The target was a deaminase from Bacillales.

Target sequence: MTKQVVWTNDAPQPVGQYSPATRYGNLLVVGGNGPINHNTGEVVRGNFKEEARLTLKNMQAVIEAGGSSLSNVLKVTVYLANIKDFDEFNEVYSEFFPDVKSAPTRAVVGVAGLWGGISVETECLAVVNEE

Starting antibody Fv, with heavy (HC) and light (LC) chains each numbered sequentially: VH: EVKLEESGGGLVQPGGSMKLSCAASGFSISSRSFDWVRQSPEKGLEWVAEIFSKSFGHAIHYAESVKGRFTVSRDDSKSSVYLQMNSLRAEDTGIYYCSGTTLSYWGQGTLVTVSA VL: QVVLTQSPGIMSASPGEKVTITCSASSSVNHIYWFQQKPGTSPKLWIYSTSNLASGVPARFRGSGSGTSYSLTISRMEAEDAATYYCQQEDIDSTTFGGGTKLEIK

Predicted starting complex, target first:
């Protein structure tokens, strides 16, 4: 088995030395996603919950391009520029992971800063089911 | 959309007590954290207290200027946050706002005047 | 506790002038937030996380800075920009505001 790089036009294009996701066997490793409009390449600002929703939609698009789905996510890591956004993030997050019994593992941390001054970034690990 | 409305302000003598209310509508407050912020011509905006959601264990913090005299509380079943103010001083005079903890939405404020 | 010092306390600007308001922190902070307030109204979040314009804020506004030194800049003053501006920072157990800058139109 060899490492595969995952690309999609349905999520923001990388602008540096990183891939949207990588896959080895049935393990999919999805890189950090932020609130970028994939059509314009611009960071969306103005409202935290809209930024969180776009971030998770971008992550979902990369997951799907890798041959997986939200239901096959093992772990989500969430980075917040302000940890006090935790409750609003959880409201948005529950739109994507509504079933507590099957939710992925999760860590949410407040950080000193995120690239581009964004308010939220997410990454995940997922599996691709075999036929 | 969250809406906040403060009430309970008025005139009070030094050393007196007063309780402010902040009624929230448009969303459940059980997963929301709130701040009290006051404003006077002399000091401008001054943070007073915060009360966190259940996610943060209902943690409460106060500004040093009010610690021991003010008590913040919440009743999620009534969608309300409260500020009990005791041992009031002239310097506590101002407009009191309630706000979400990241200060992105505010009520209209209620005036508290502490005067002899 | 972090003390925020705004400068100047009061200033006037003519239409079209560049305006800079500064906010200095007594110790390093991660981000500064800016609020605009007009008389008789509640403060409005204007700039969040140092440099992000809140929804509806004109593009002539800019926030910048790091560490202990932050600023709000208006590239070209307009009459509607006359207001008091406050900087703010927060820590897990406290929040502090600057003393405010009253910006007047000439």

All structures and outcomes below were computed, and none was confirmed by experiment.

## Candidate 1

Predicted binding strength for LC Ile92Leu seemed level with the starting design, the first baseline, which was retained. In CDR-L3, isoleucine had only grazed target Lys84, and its isomer leucine merely brushed Lys84 and Ile83.

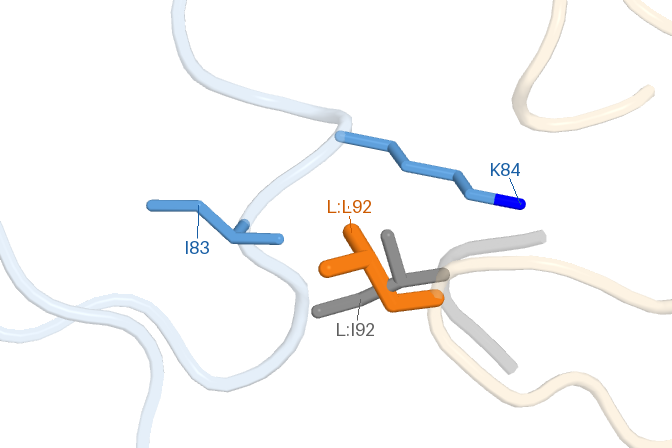
LC Ile92Leu beside target Ile83 and Lys84, with the old side chain gray, the new one orange and target residues blue. Here and below, any dashes link polar atoms that lie close in one sampled model; the discussion ignores those that don't recur across predictions.

## Candidate 2

HC Ser53Asp+Phe56Ile with LC Ile92Tyr was predicted to weaken binding greatly. No reliable pose emerged. In the baseline's CDR-H2, Ser53 hydrogen-bonded to target Asp87 and Phe56 rested against target Phe86. Facing one aspartate with another and removing an aromatic ring were both plausible costs.

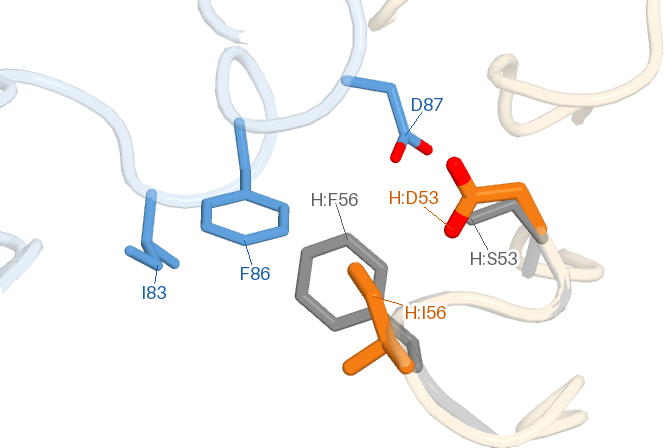
HC Ser53Asp+Phe56Ile, laid onto the baseline pose, near target Ile83, Phe86 and Asp87.

## Candidate 3

HC Ser104Thr was classed, by prediction, as strongly affinity-reducing. This CDR-H3 serine had no persistent target contact, so the contacts did not explain why an added methyl group left the model without a trustworthy pose.

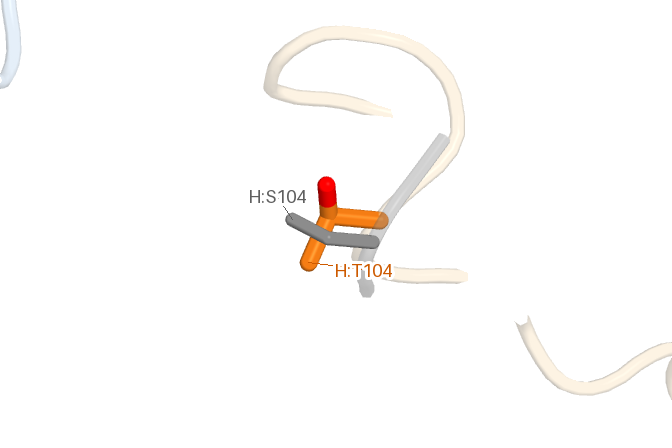
HC Ser104Thr, with no target residue close enough to be drawn.

## Candidate 4

With HC Ser31Asp+Arg32Ser and LC Tyr48Asp+Ser49Lys, the binder was expected to hold the target far less firmly. Its placement became uncertain. HC Arg32 had formed a salt bridge with target Glu91, while the framework residue LC Tyr48 had lain against and hydrogen-bonded to target Gly46 and Glu51. Both side chains were removed, and the new aspartates would have approached acidic target residues, perhaps adding repulsion.

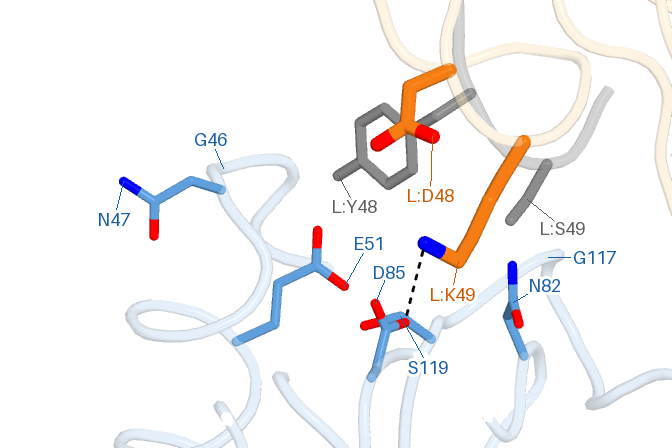
LC Tyr48Asp+Ser49Lys near target Gly46, Asn47, Glu51 and Gly117.

## Candidate 5

Applied to the baseline, HC Phe27Glu disfavored predicted binding. The CDR-H1 phenylalanine had made no lasting target contact, and the variant could not be placed with confidence. The ring may have supported the loop from within, a role poorly suited to a charged side chain.

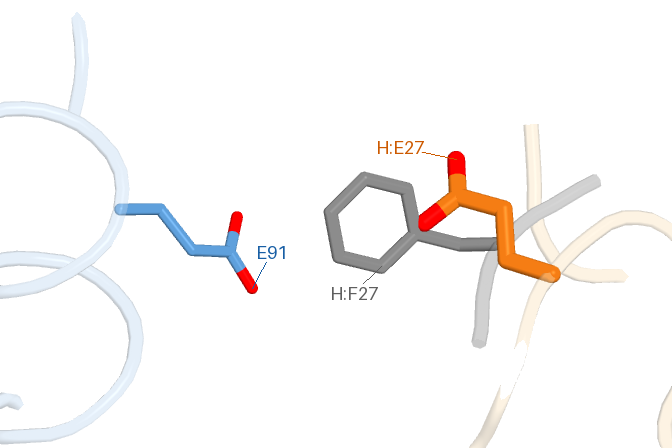
HC Phe27Glu with target Glu91.

## Candidate 6

Computed binding strength for HC Phe56Leu+Thr102Ser with LC Tyr48Ile seemed far lower than for the baseline. No dependable pose was found. Each replacement trimmed a contacting side chain: HC Phe56 had met target Phe86, HC Thr102 target Lys84, and LC Tyr48 target Gly46 and Glu51. Aliphatic side chains offered neither a flat ring nor tyrosine's hydroxyl, though the individual costs were not separable.

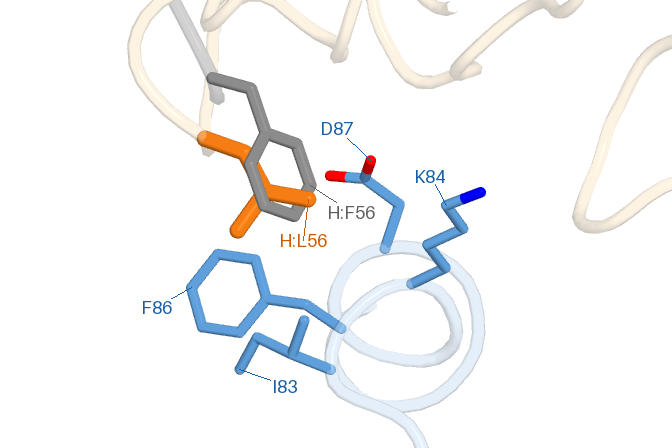
HC Phe56Leu near target Ile83, Lys84, Phe86 and Asp87.

## Candidate 7

LC Asn52Ser+Leu53Pro+Glu90Asp+Asp91Thr was predicted to strengthen binding, and it became the baseline. In CDR-L2, Ser52 kept the hydrogen bond to target Arg45 but gave up the one to target Gly117. Pro53 settled against Arg45 and made a backbone hydrogen bond with target Gly46, where leucine had scarcely reached either.

In CDR-L3, the shorter Asp90 preserved the salt bridge to target Lys84 and the hydrogen bond to target Asn82, and Thr91 preserved a backbone hydrogen bond to Lys84. Elsewhere, HC Thr101 gained contact with target Glu88, and LC Tyr48 with target Asn47. The fit may have tightened overall, but no single replacement could be credited.

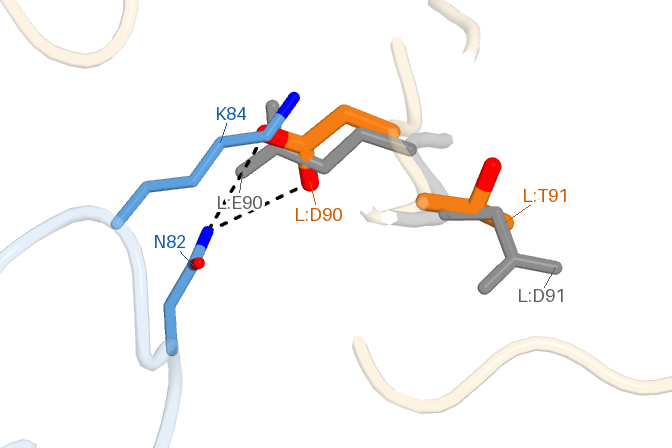
LC Glu90Asp+Asp91Thr beside target Asn82 and Lys84.

## Candidate 8

The computed classification of HC Arg32Glu+Phe52Trp with LC Pro53Tyr+Asp90Asn was strongly affinity-reducing. The pose was unresolved. Charge reversal at HC 32 would have opposed target Glu91, and neutral LC Asn90 could not form a salt bridge with target Lys84. Larger rings also replaced HC Phe52 beside Lys84 and LC Pro53 beside target Arg45, possibly crowding both.

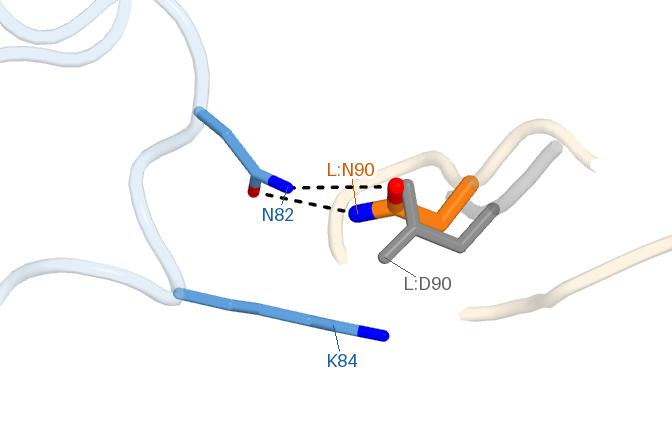
LC Asp90Asn beside target Asn82 and Lys84.

## Candidate 9

With HC Thr102Gly, the modelled binder held the target less firmly. The CDR-H3 threonine had pressed against target Lys84, whereas glycine kept no stable contact. This isolated replacement suggested that the side chain mattered for packing, although glycine may also have loosened the loop.

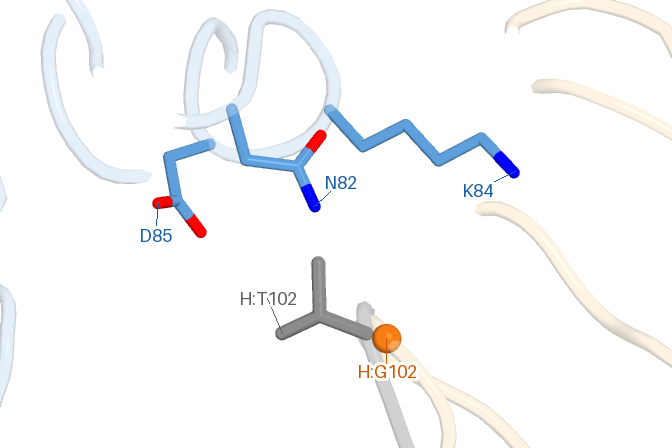
HC Thr102Gly near target Asn82, Lys84 and Asp85.

## Candidate 10

Applied to the baseline, HC Phe52Gln with LC Tyr48Gly+Asp90Lys+Thr91Lys heavily disfavored predicted binding. No credible pose remained. Target Lys84 would have lost the HC Phe52 ring and its LC Asp90 partner while acquiring positively charged neighbors. Glycine at LC 48 also left nothing to cover target Gly46, Asn47 and Glu51.

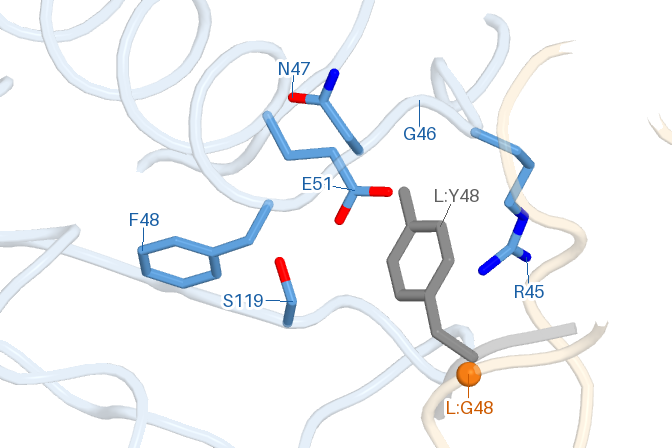
LC Tyr48Gly near target Gly46, Asn47 and Glu51.

## Candidate 11

Predicted binding for HC Arg32Leu+Phe56Tyr with LC Ser51Pro+Thr91Ile seemed far weaker than for the baseline. The model gave no secure placement. HC Leu32 could not pair with target Glu91, HC Tyr56 brought a hydroxyl to the nonpolar contact with target Phe86, and LC Pro51 may have strained CDR-L2. LC 91 had bonded through its backbone, so isoleucine's role was unclear.

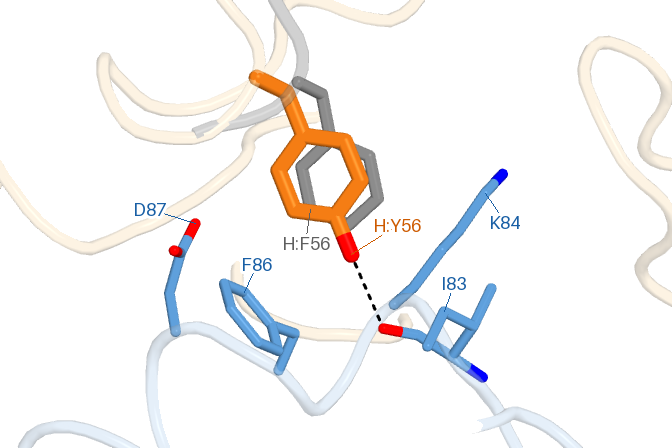
HC Phe56Tyr near target Ile83, Lys84, Phe86 and Asp87.

## Candidate 12

The expected effect of LC Ala54Val was to strengthen binding, and it was carried into the baseline. Both side chains only skimmed target Gly46, and neighboring LC Ser55 lost a hydrogen bond to that residue's backbone. The contacts therefore did not account for the gain.

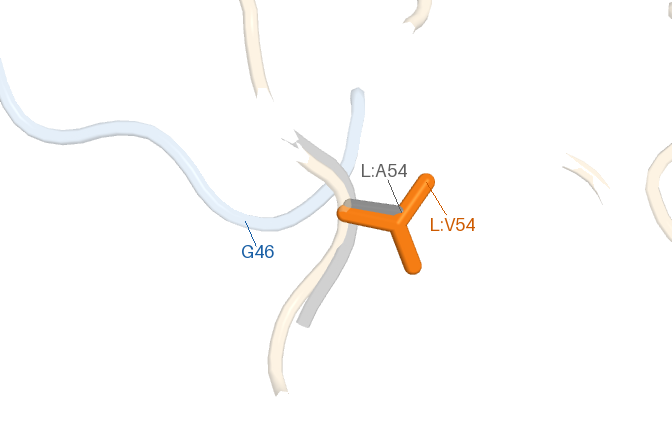
LC Ala54Val beside target Gly46.

## Candidate 13

HC Arg32Lys+Ser33Ile with LC His31Gln was classed as affinity-enhancing in the model and became the baseline. HC Lys32 bridged target Glu88 as well as Glu91, without arginine's close approach to the like-charged target Lys49. HC Ile33 leaned on target Lys84, whereas serine had only grazed target Asp87.

LC Gln31 hydrogen-bonded to the backbone of target Ala81, which histidine had hardly reached, and HC Phe56 gained contact with target Ile83. Charge pairing, packing and hydrogen bonding could each have contributed.

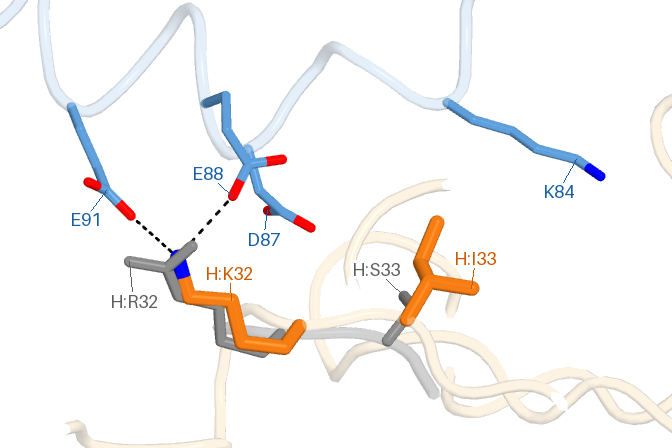
HC Arg32Lys+Ser33Ile near target Lys84, Asp87, Glu88 and Glu91.

## Candidate 14

With HC Glu50Gly and LC Ser52Asp+Asp90Gly, the binder was predicted to hold the target much less firmly. No convincing pose was obtained. HC Glu50 and LC Asp90 had been the acidic partners of target Lys84, and their removal probably outweighed any attraction between LC Asp52 and target Arg45.

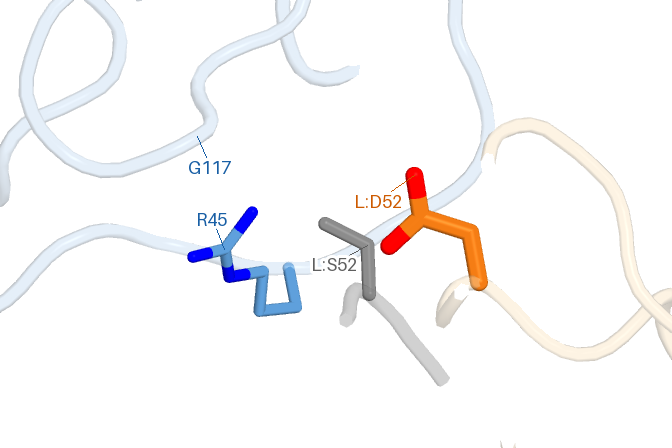
LC Ser52Asp near target Arg45 and Gly117.

## Candidate 15

Applied to the baseline, LC Ser55Lys was binding-neutral by prediction and was not adopted. Lysine kept the packing and backbone-to-backbone hydrogen bond with target Gly46, trading serine's further bond there, present again in this baseline, for a salt bridge to target Glu50. The exchange apparently broke even.

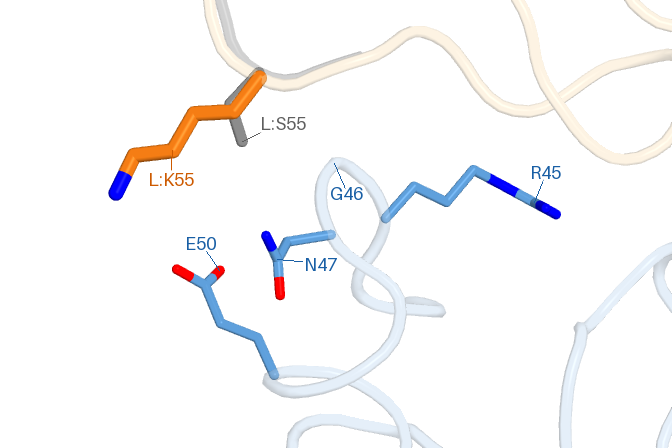
LC Ser55Lys near target Arg45, Gly46, Asn47 and Glu50.

## Candidate 16

Modelled binding strength for HC Thr101Tyr seemed level with the baseline, so threonine stayed. Both side chains rested against target Glu88. This CDR-H3 position evidently had room for a ring, but the ring found no new partner.

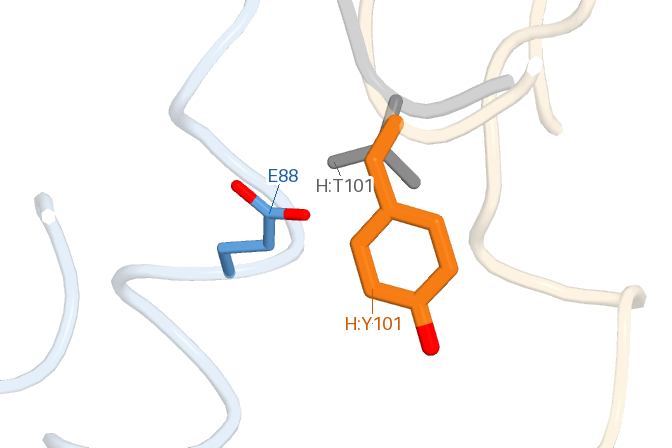
HC Thr101Tyr beside target Glu88.

## Candidate 17

HC Ser55Trp with LC Tyr48Asp+Ser51Arg+Ser52Ala was predicted to weaken binding sharply. HC Trp55 still met target Phe86 but lacked serine's hydrogen bond to target Asp87. LC Asp48 touched target Asn47 and bonded to the backbone of target Phe48, abandoning Gly46 and Glu51. LC Arg51 brought a like charge against target Arg45, to which LC Ala52 could no longer hydrogen-bond.

Further away, HC Lys32 lost its bridge to target Glu88 and LC Gln31 its bond to target Ala81. New bonds from LC Asn30 to the backbones of target Ala81 and Val111 apparently did not compensate.

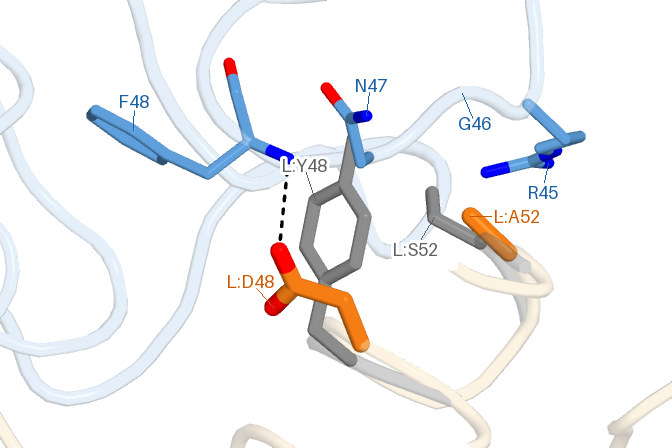
LC Tyr48Asp+Ser52Ala near target Arg45, Gly46, Asn47 and Phe48, with the old binder laid onto the new pose.

## The resulting design

Candidate 13 was the best overall, carrying HC Arg32Lys+Ser33Ile and LC His31Gln+Asn52Ser+Leu53Pro+Ala54Val+Glu90Asp+Asp91Thr. It was predicted to bind far better than the starting design, with moderate confidence in the interface.

Final sequence: VH: EVKLEESGGGLVQPGGSMKLSCAASGFSISSKIFDWVRQSPEKGLEWVAEIFSKSFGHAIHYAESVKGRFTVSRDDSKSSVYLQMNSLRAEDTGIYYCSGTTLSYWGQGTLVTVSA VL: QVVLTQSPGIMSASPGEKVTITCSASSSVNQIYWFQQKPGTSPKLWIYSTSSPVSGVPARFRGSGSGTSYSLTISRMEAEDAATYYCQQDTIDSTTFGGGTKLEIK

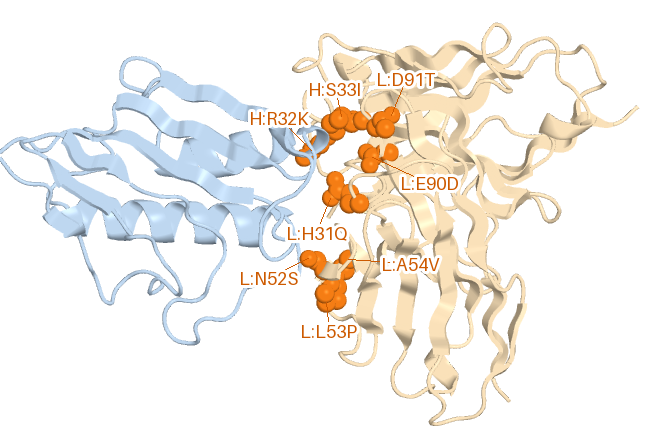
The final complex, with the target pale blue, the binder pale orange and side chains differing from the start as orange spheres.

## What the target favored

The predictions favored enclosing target Lys84 with acids at HC Glu50 and LC Asp90, and with packing from HC Ile33, Phe52 and Thr102. The target's acidic helix suited a positive side chain at HC 32 for Glu88 and Glu91, and small hydroxyls at HC 53 and 55 for Asp87. HC Phe56 covered target Ile83 and Phe86.

Along the target's Arg45 to Glu51 stretch, the predictions favored LC Tyr48 for its ring and hydroxyl, compact LC Ser52 and Pro53 against Arg45, and valine at LC 54. Polar LC Gln31 and Tyr33 served target Ala81 and Asn82.

The models argued against like charges near target Lys84, Arg45 or the acidic helix, and against removing salt bridges or contacting rings, although this evidence came from combined replacements. Tested alone, HC Phe27Glu, Thr102Gly and Ser104Thr each lowered predicted binding, while the replacements at LC 55, LC 92 and HC 101 offered no advantage.